# Side-chain replacements in a minibinder against a Providencia penicillin-binding protein

The binder covered two helical stretches and an adjoining loop on a penicillin-binding protein from Providencia, whose sequence here may represent a single domain. This surface combined nonpolar side chains with several acidic ones.

Target sequence: MKITITISDGTVPAKSYDAFTDELRARVLEVYPGSDLYIIHDSGATTFETSGFHNDKEVHIVLHELVEDVLHHGHWSN

Starting binder, 72 residues: SNEEEEEEIERMLRAFLVRLRDFLQDVLEFLRRVRSGELSEEEREKMLKRLRVRFRILREMFKNYLEALEQQ

At the start, binder helix 1 lay against target Arg27, Glu30 and Pro33. Binder helix 2 followed the target helix from Glu58 to His73 and also reached target Glu30, Val31 and Tyr32. All structures and outcomes were computed, and none came from an experiment. Every replacement was made in the binder, and each variant was built from and compared with the best design so far, the current lead.

## Glutamate 8 to methionine and aspartate 22 to glutamate

These replacements boosted predicted affinity for the target. On helix 1, Glu8 had only grazed target Pro33, whereas Met8 rested against it, plausibly a better match for the nonpolar ring. Position 22 made no lasting contact in either form, and binder Asn64 lost its packing with target Tyr32. Neither replacement was tested alone, and both were carried forward.

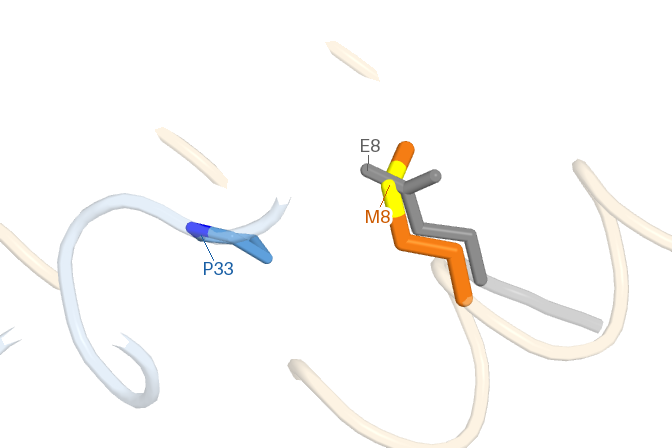
Glutamate 8 to methionine beside target Pro33, with the old side chain gray, the new one orange and the target blue. In every panel, a dashed line is a polar contact in that particular model; a bond that most other predictions lack is treated as absent in the text.

## Arginine 54 to glutamate and glutamate 60 to arginine

With this pair on helix 2, modelled binding stayed put. Position 54 gave up its salt bridge to target Asp69, but binder Arg50 formed one instead. Arg60 still lay against target Val31, Tyr32 and Val62, trading a hydrogen bond to Tyr32 for a salt bridge to target Glu58. Gains and losses may have cancelled, and the current lead was retained.

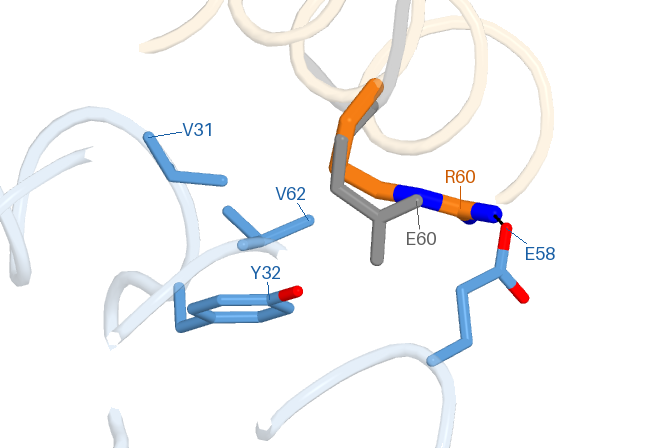
Glutamate 60 to arginine, with target Val31, Tyr32, Glu58 and Val62.

## Arginine 50 to glutamine, isoleucine 57 to lysine and glutamate 60 to tyrosine

Predicted affinity following these replacements turned out far lower, and they were dropped. The variant could not be placed reliably on the target, so its contacts were unknown. Ile57 had packed against target Glu65 and Leu66, and burying a charge beside that leucine may have been costly, although the other replacements could also have contributed.

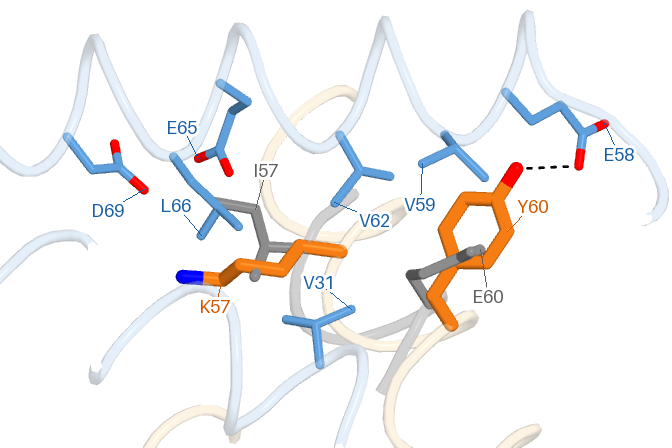
Glutamate 60 to tyrosine and isoleucine 57 to lysine, with target Val31, Val62, Glu65 and Leu66.

## Arginine 44 to glutamine

For this replacement, computed affinity was maintained. Neither side chain at this helix 2 position engaged the target consistently, which probably explained the tolerance. Binder Arg50 gained a hydrogen bond to target His73, but the current lead stood.

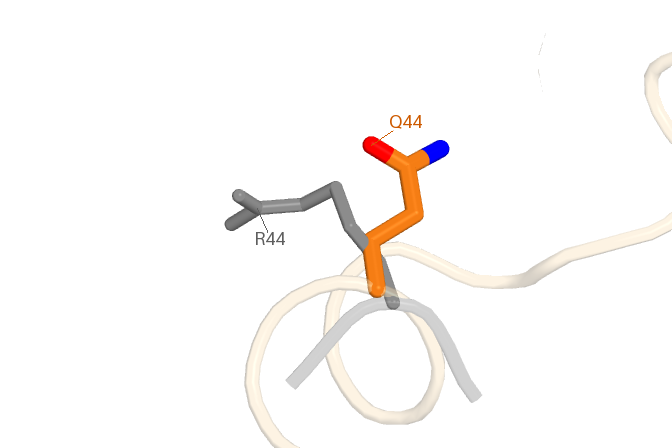
Arginine 44 to glutamine, with no target residue near enough to draw.

## Valine 53 to alanine

This replacement raised predicted affinity and was carried forward. Both valine and alanine sat against target Glu65, so the contacts did not explain the gain. The smaller side chain may have fitted more easily, or alanine's greater helix propensity may have steadied helix 2.

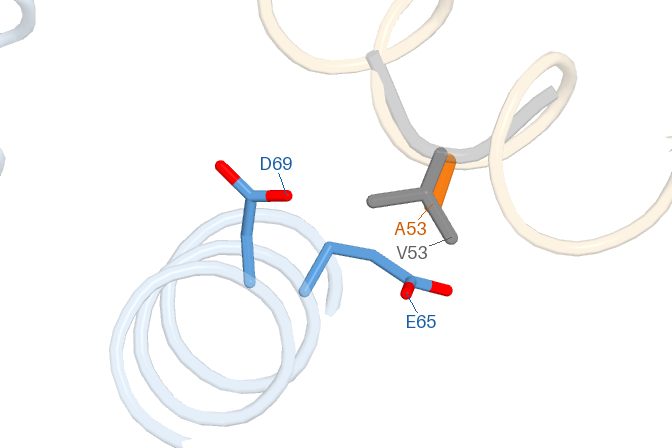
Valine 53 to alanine, with target Glu65 and Asp69.

## Arginine 50 to tryptophan and glutamate 60 to aspartate

Here modelled binding went down sharply, and the pair was discarded. Trp50 touched target Glu68 and His72 as well as His73, arginine's former partner. The shorter Asp60 kept the hydrogen bond to target Tyr32 and stayed near the like-charged target Glu58, but no longer packed with Val31 or Tyr32. Retaining that charge with less packing may have hurt, as may the bulky tryptophan.

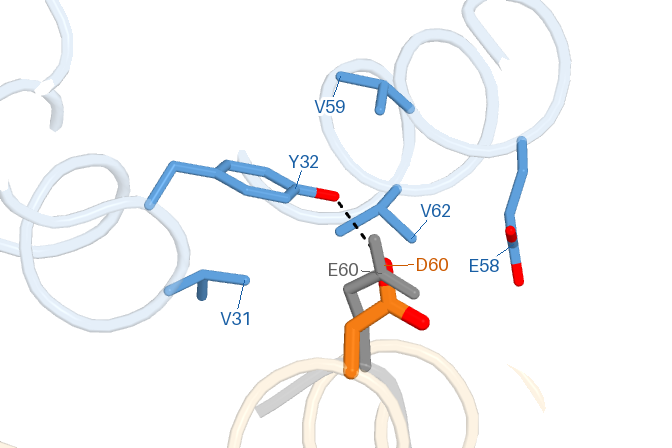
Glutamate 60 to aspartate, with target Val31, Tyr32, Glu58 and Val62.

## Arginine 54 to leucine, asparagine 64 to proline and glutamate 70 to alanine

Expected affinity after these replacements was much lower, and none was kept. Leu54 could not form a salt bridge with target Asp69, although binder Arg50 again did. Pro64 lost the hydrogen bond to the backbone of target Val31, binder Met8 left target Pro33, and position 70 remained outside the interface. Proline, which disrupts helices, was a plausible but unproven cause.

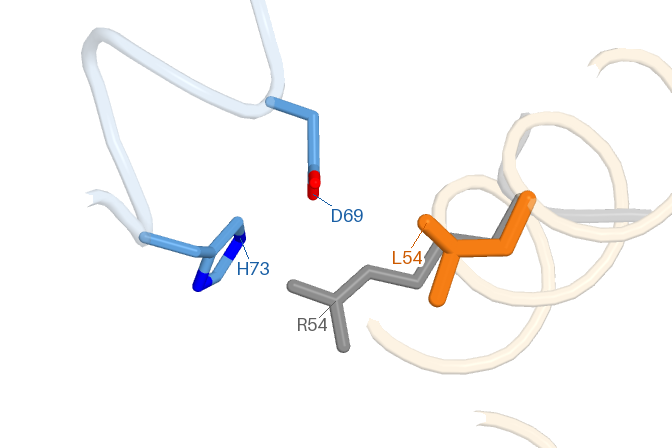
Arginine 54 to leucine, with target Asp69 and His73.

## Arginine 19 to glutamate

With this charge reversal on helix 1, predicted affinity worsened. Arg19 had leaned on target Arg27, despite their shared charge, and formed a salt bridge with target Glu30. Glu19 instead set a negative charge beside Glu30, probably turning attraction into repulsion. Target Asp69 also switched partners from binder Arg54 to Arg50. The current lead kept Arg19.

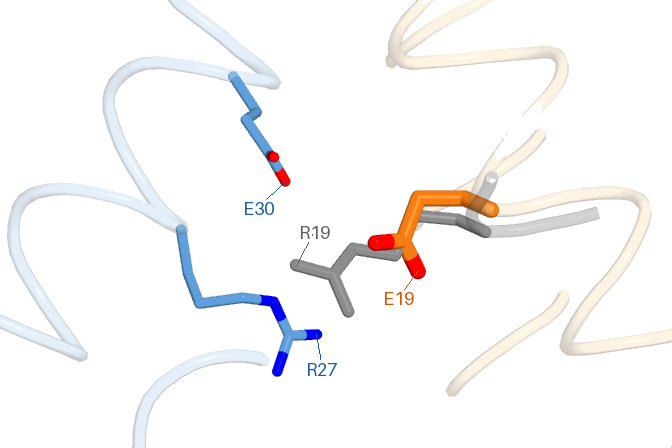
Arginine 19 to glutamate, with target Arg27 and Glu30.

## Arginine 50 to isoleucine and asparagine 64 to histidine

These replacements compromised computed affinity and were not retained. Ile50 preserved the contact with target His73. His64 settled against target Met1 and Tyr32 but lacked asparagine's hydrogen bond to the target Val31 backbone. Losing either that bond or a positive charge near an acidic surface could have accounted for the decline.

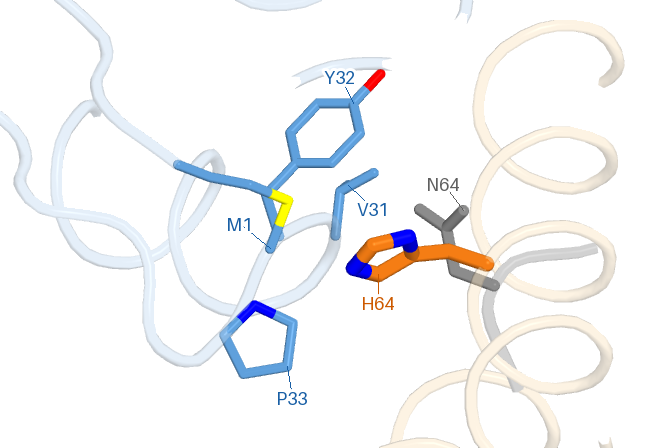
Asparagine 64 to histidine, with target Met1, Val31, Tyr32 and Pro33.

## Methionine 8 to phenylalanine, arginine 19 to histidine and glutamate 60 to asparagine

In this variant, predicted binding fell steeply, and the current lead was unchanged. No dependable bound arrangement emerged from which to read new contacts. The original residues had engaged target Pro33, Glu30 and Tyr32, respectively, so altering both helices together may have removed too much support.

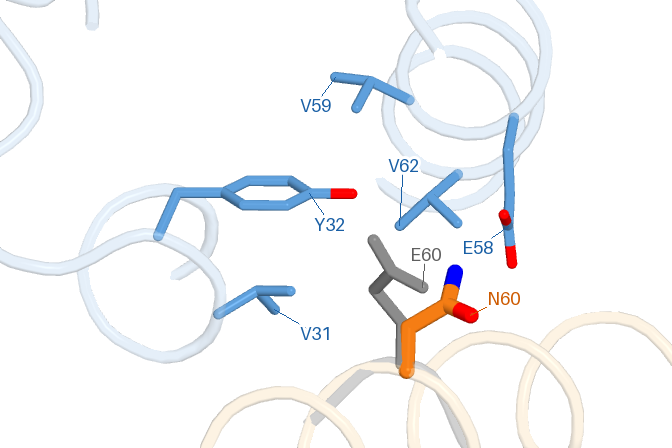
Glutamate 60 to asparagine, overlaid on the earlier design's pose, with target Val31, Tyr32, Glu58 and Val62.

## Arginine 54 to asparagine

Modelled affinity following this replacement was essentially unchanged, and it was not adopted. Asn54 only brushed target Asp69, but binder Arg50 took over the salt bridge, and binder Asn64 gained packing with target Tyr32. The two arginines, one helical turn apart, appeared to be alternative partners for Asp69.

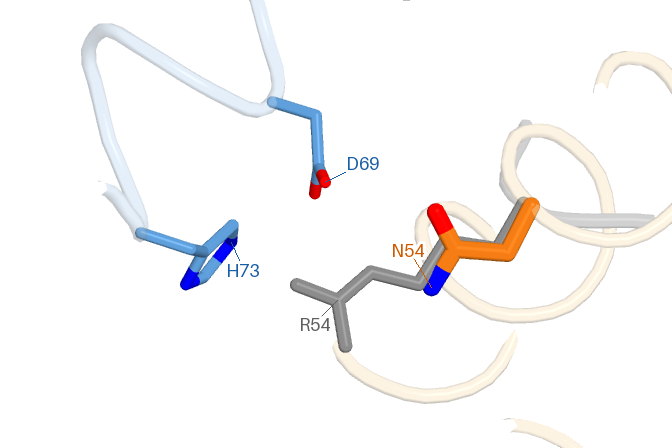
Arginine 54 to asparagine, with target Asp69 and His73.

## Methionine 61 to lysine

For this single replacement on helix 2, predicted affinity worsened greatly. Met61 had rested against target Glu30 and Val31. Lys61 kept the Val31 contact and formed a salt bridge with Glu30, while binder Arg54 gained contacts with target His73. The cost of stripping water from a charged group beside valine probably outweighed these additions. Met61 was retained.

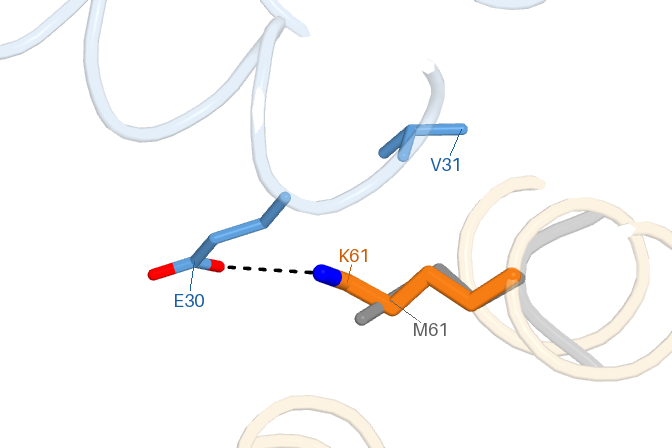
Methionine 61 to lysine, with target Glu30 and Val31.

## Alanine 15 to glycine, isoleucine 57 to proline and glutamate 60 to alanine

These replacements severely compromised expected affinity and were rejected. Gly15 lost alanine's contact with target Glu30, and Ala60 reached only target Val62. Pro57 touched Val62 in addition to target Glu65 and Leu66. Glycine and proline both disfavor helices, so the loss may have reflected a weakened scaffold as well as missing contacts.

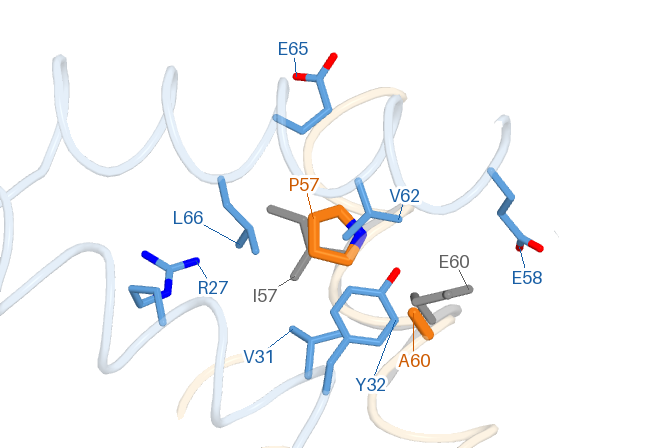
Isoleucine 57 to proline and glutamate 60 to alanine, with target Val31, Tyr32, Val62, Glu65 and Leu66.

## Arginine 56 to histidine, leucine 58 to alanine and glutamate 60 to valine

With these helix 2 replacements, modelled binding went up. His56 kept arginine's contact with target Ile61 and added packing and a hydrogen bond with target Glu65. Val60 gave up target Val31 and Tyr32 but nestled against target Glu58 and Val62, removing a negative charge beside Glu58. Binder position 58 had no stable contact before or after, and binder Glu22 now lay near the like-charged target Asp69. The new hydrogen bond and reduced repulsion at Glu58 may both have helped, but their effects were not separated. All three replacements were carried forward.

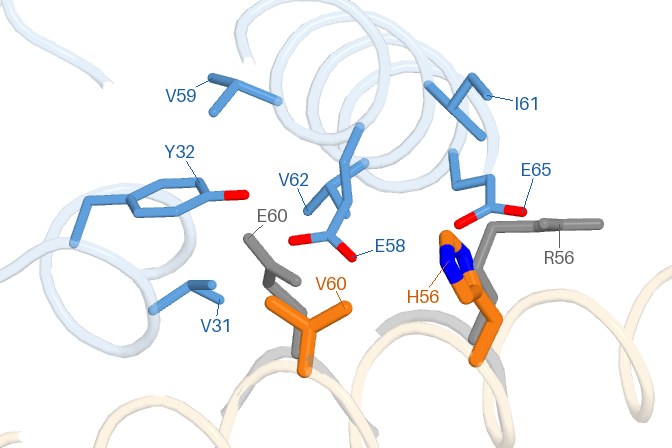
Glutamate 60 to valine and arginine 56 to histidine, with target Glu58, Ile61, Val62 and Glu65.

## Arginine 19 to phenylalanine, isoleucine 57 to leucine and lysine 63 to histidine

Computed affinity after these replacements proved far lower, and they were set aside. Phe19 and His63 lost the salt bridges to target Glu30 and Glu58, respectively. Leu57 kept isoleucine's partners, but binder His56 parted from target Glu65 and binder Arg50 from target His73. The missing charge pairs were a likely factor, and leucine's different shape a possible one.

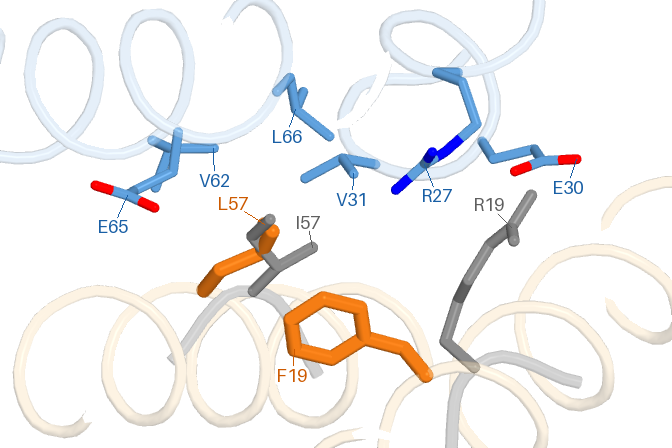
Isoleucine 57 to leucine and arginine 19 to phenylalanine, with target Arg27, Glu30, Glu65 and Leu66.

## Alanine 15 to lysine and isoleucine 57 to histidine

For this pair, predicted affinity worsened markedly, and the current lead stood. Both positions kept their packing partners, while Lys15 added a salt bridge to target Glu30 and His57 a hydrogen bond to target Glu65. Binder His56 lost its packing with Glu65, and binder Val60 shifted from target Glu58 to Val31 and Tyr32. Larger, polar side chains may have fitted poorly at either site.

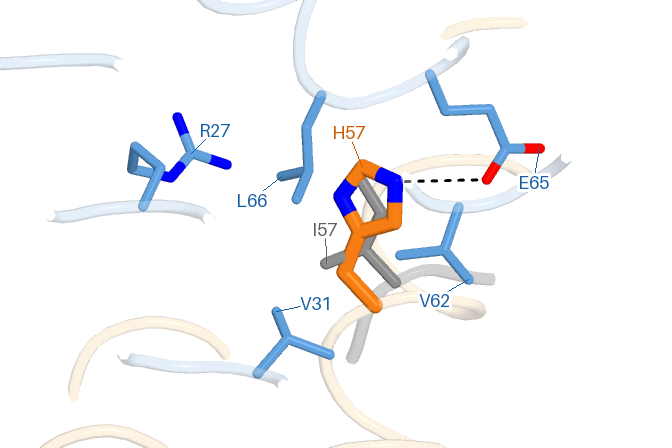
Isoleucine 57 to histidine, with target Val62, Glu65 and Leu66.

## Methionine 8 to arginine, arginine 54 to tryptophan and histidine 56 to tyrosine

These replacements greatly reduced modelled affinity and were not kept. Target Pro33 lost its contacts with binder positions 8 and 12. Trp54 engaged target Glu65 instead of Asp69, and Tyr56 lay against target Glu58 and Ile61 without histidine's hydrogen bond to Glu65. Binder Arg50 left target His73 to pair with Glu65 and Asp69. Together, the changes suggested that the binder had shifted to a poorer fit.

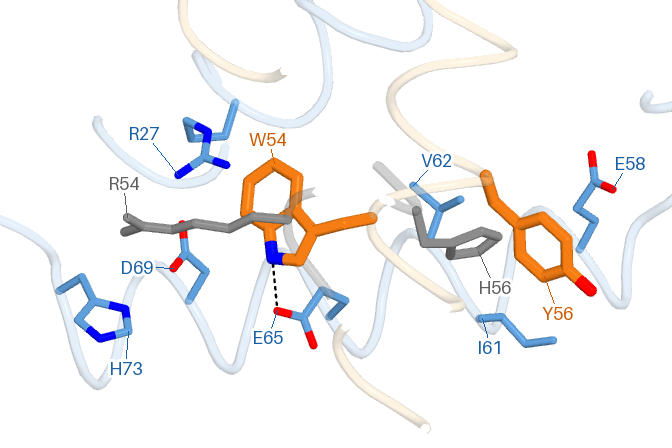
Histidine 56 to tyrosine and arginine 54 to tryptophan, with target Glu58, Ile61, Glu65 and Asp69.

## The final design and what the predictions favored

The best design combined glutamate 8 to methionine, aspartate 22 to glutamate, valine 53 to alanine, arginine 56 to histidine, leucine 58 to alanine and glutamate 60 to valine. Its interface was modelled with confidence, and its predicted binding was far better than that of the starting binder.

Final sequence: SNEEEEEMIERMLRAFLVRLREFLQDVLEFLRRVRSGELSEEEREKMLKRLRARFHIARVMFKNYLEALEQQ

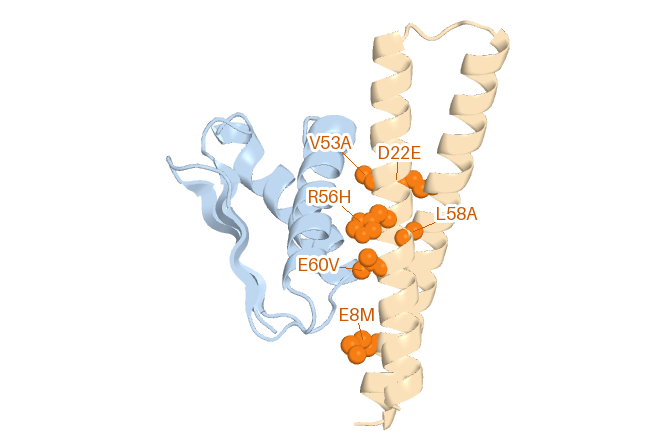
The final complex, with the target pale blue, the binder pale orange and side chains that differ from the start as orange spheres.

The predictions favored a nonpolar center, with binder Met61 on target Val31, Ile57 on target Leu66, Val60 on target Val62, and small alanines at 15 and 53 against target Glu30 and Glu65. Nearby, binder Met8 and Met12 covered target Pro33. Around this center they favored basic side chains facing the target's acids: binder Arg19 for Glu30, Lys63 for Glu58, and an arginine at 50 or 54 for Asp69. Binder His56 and Asn64 supplied hydrogen bonds to target Glu65 and the Val31 backbone. The preferences for Arg19, Ala53 and Met61 rested on single replacements, whereas most others were inferred from combinations.

The predictions disfavored lysine at binder position 61 and glutamate at 19. Less directly, they argued against replacing Ile57 or Asn64 and against putting proline or glycine in the helices. They gave no support to trading the central nonpolar side chains for extra salt bridges or hydrogen bonds.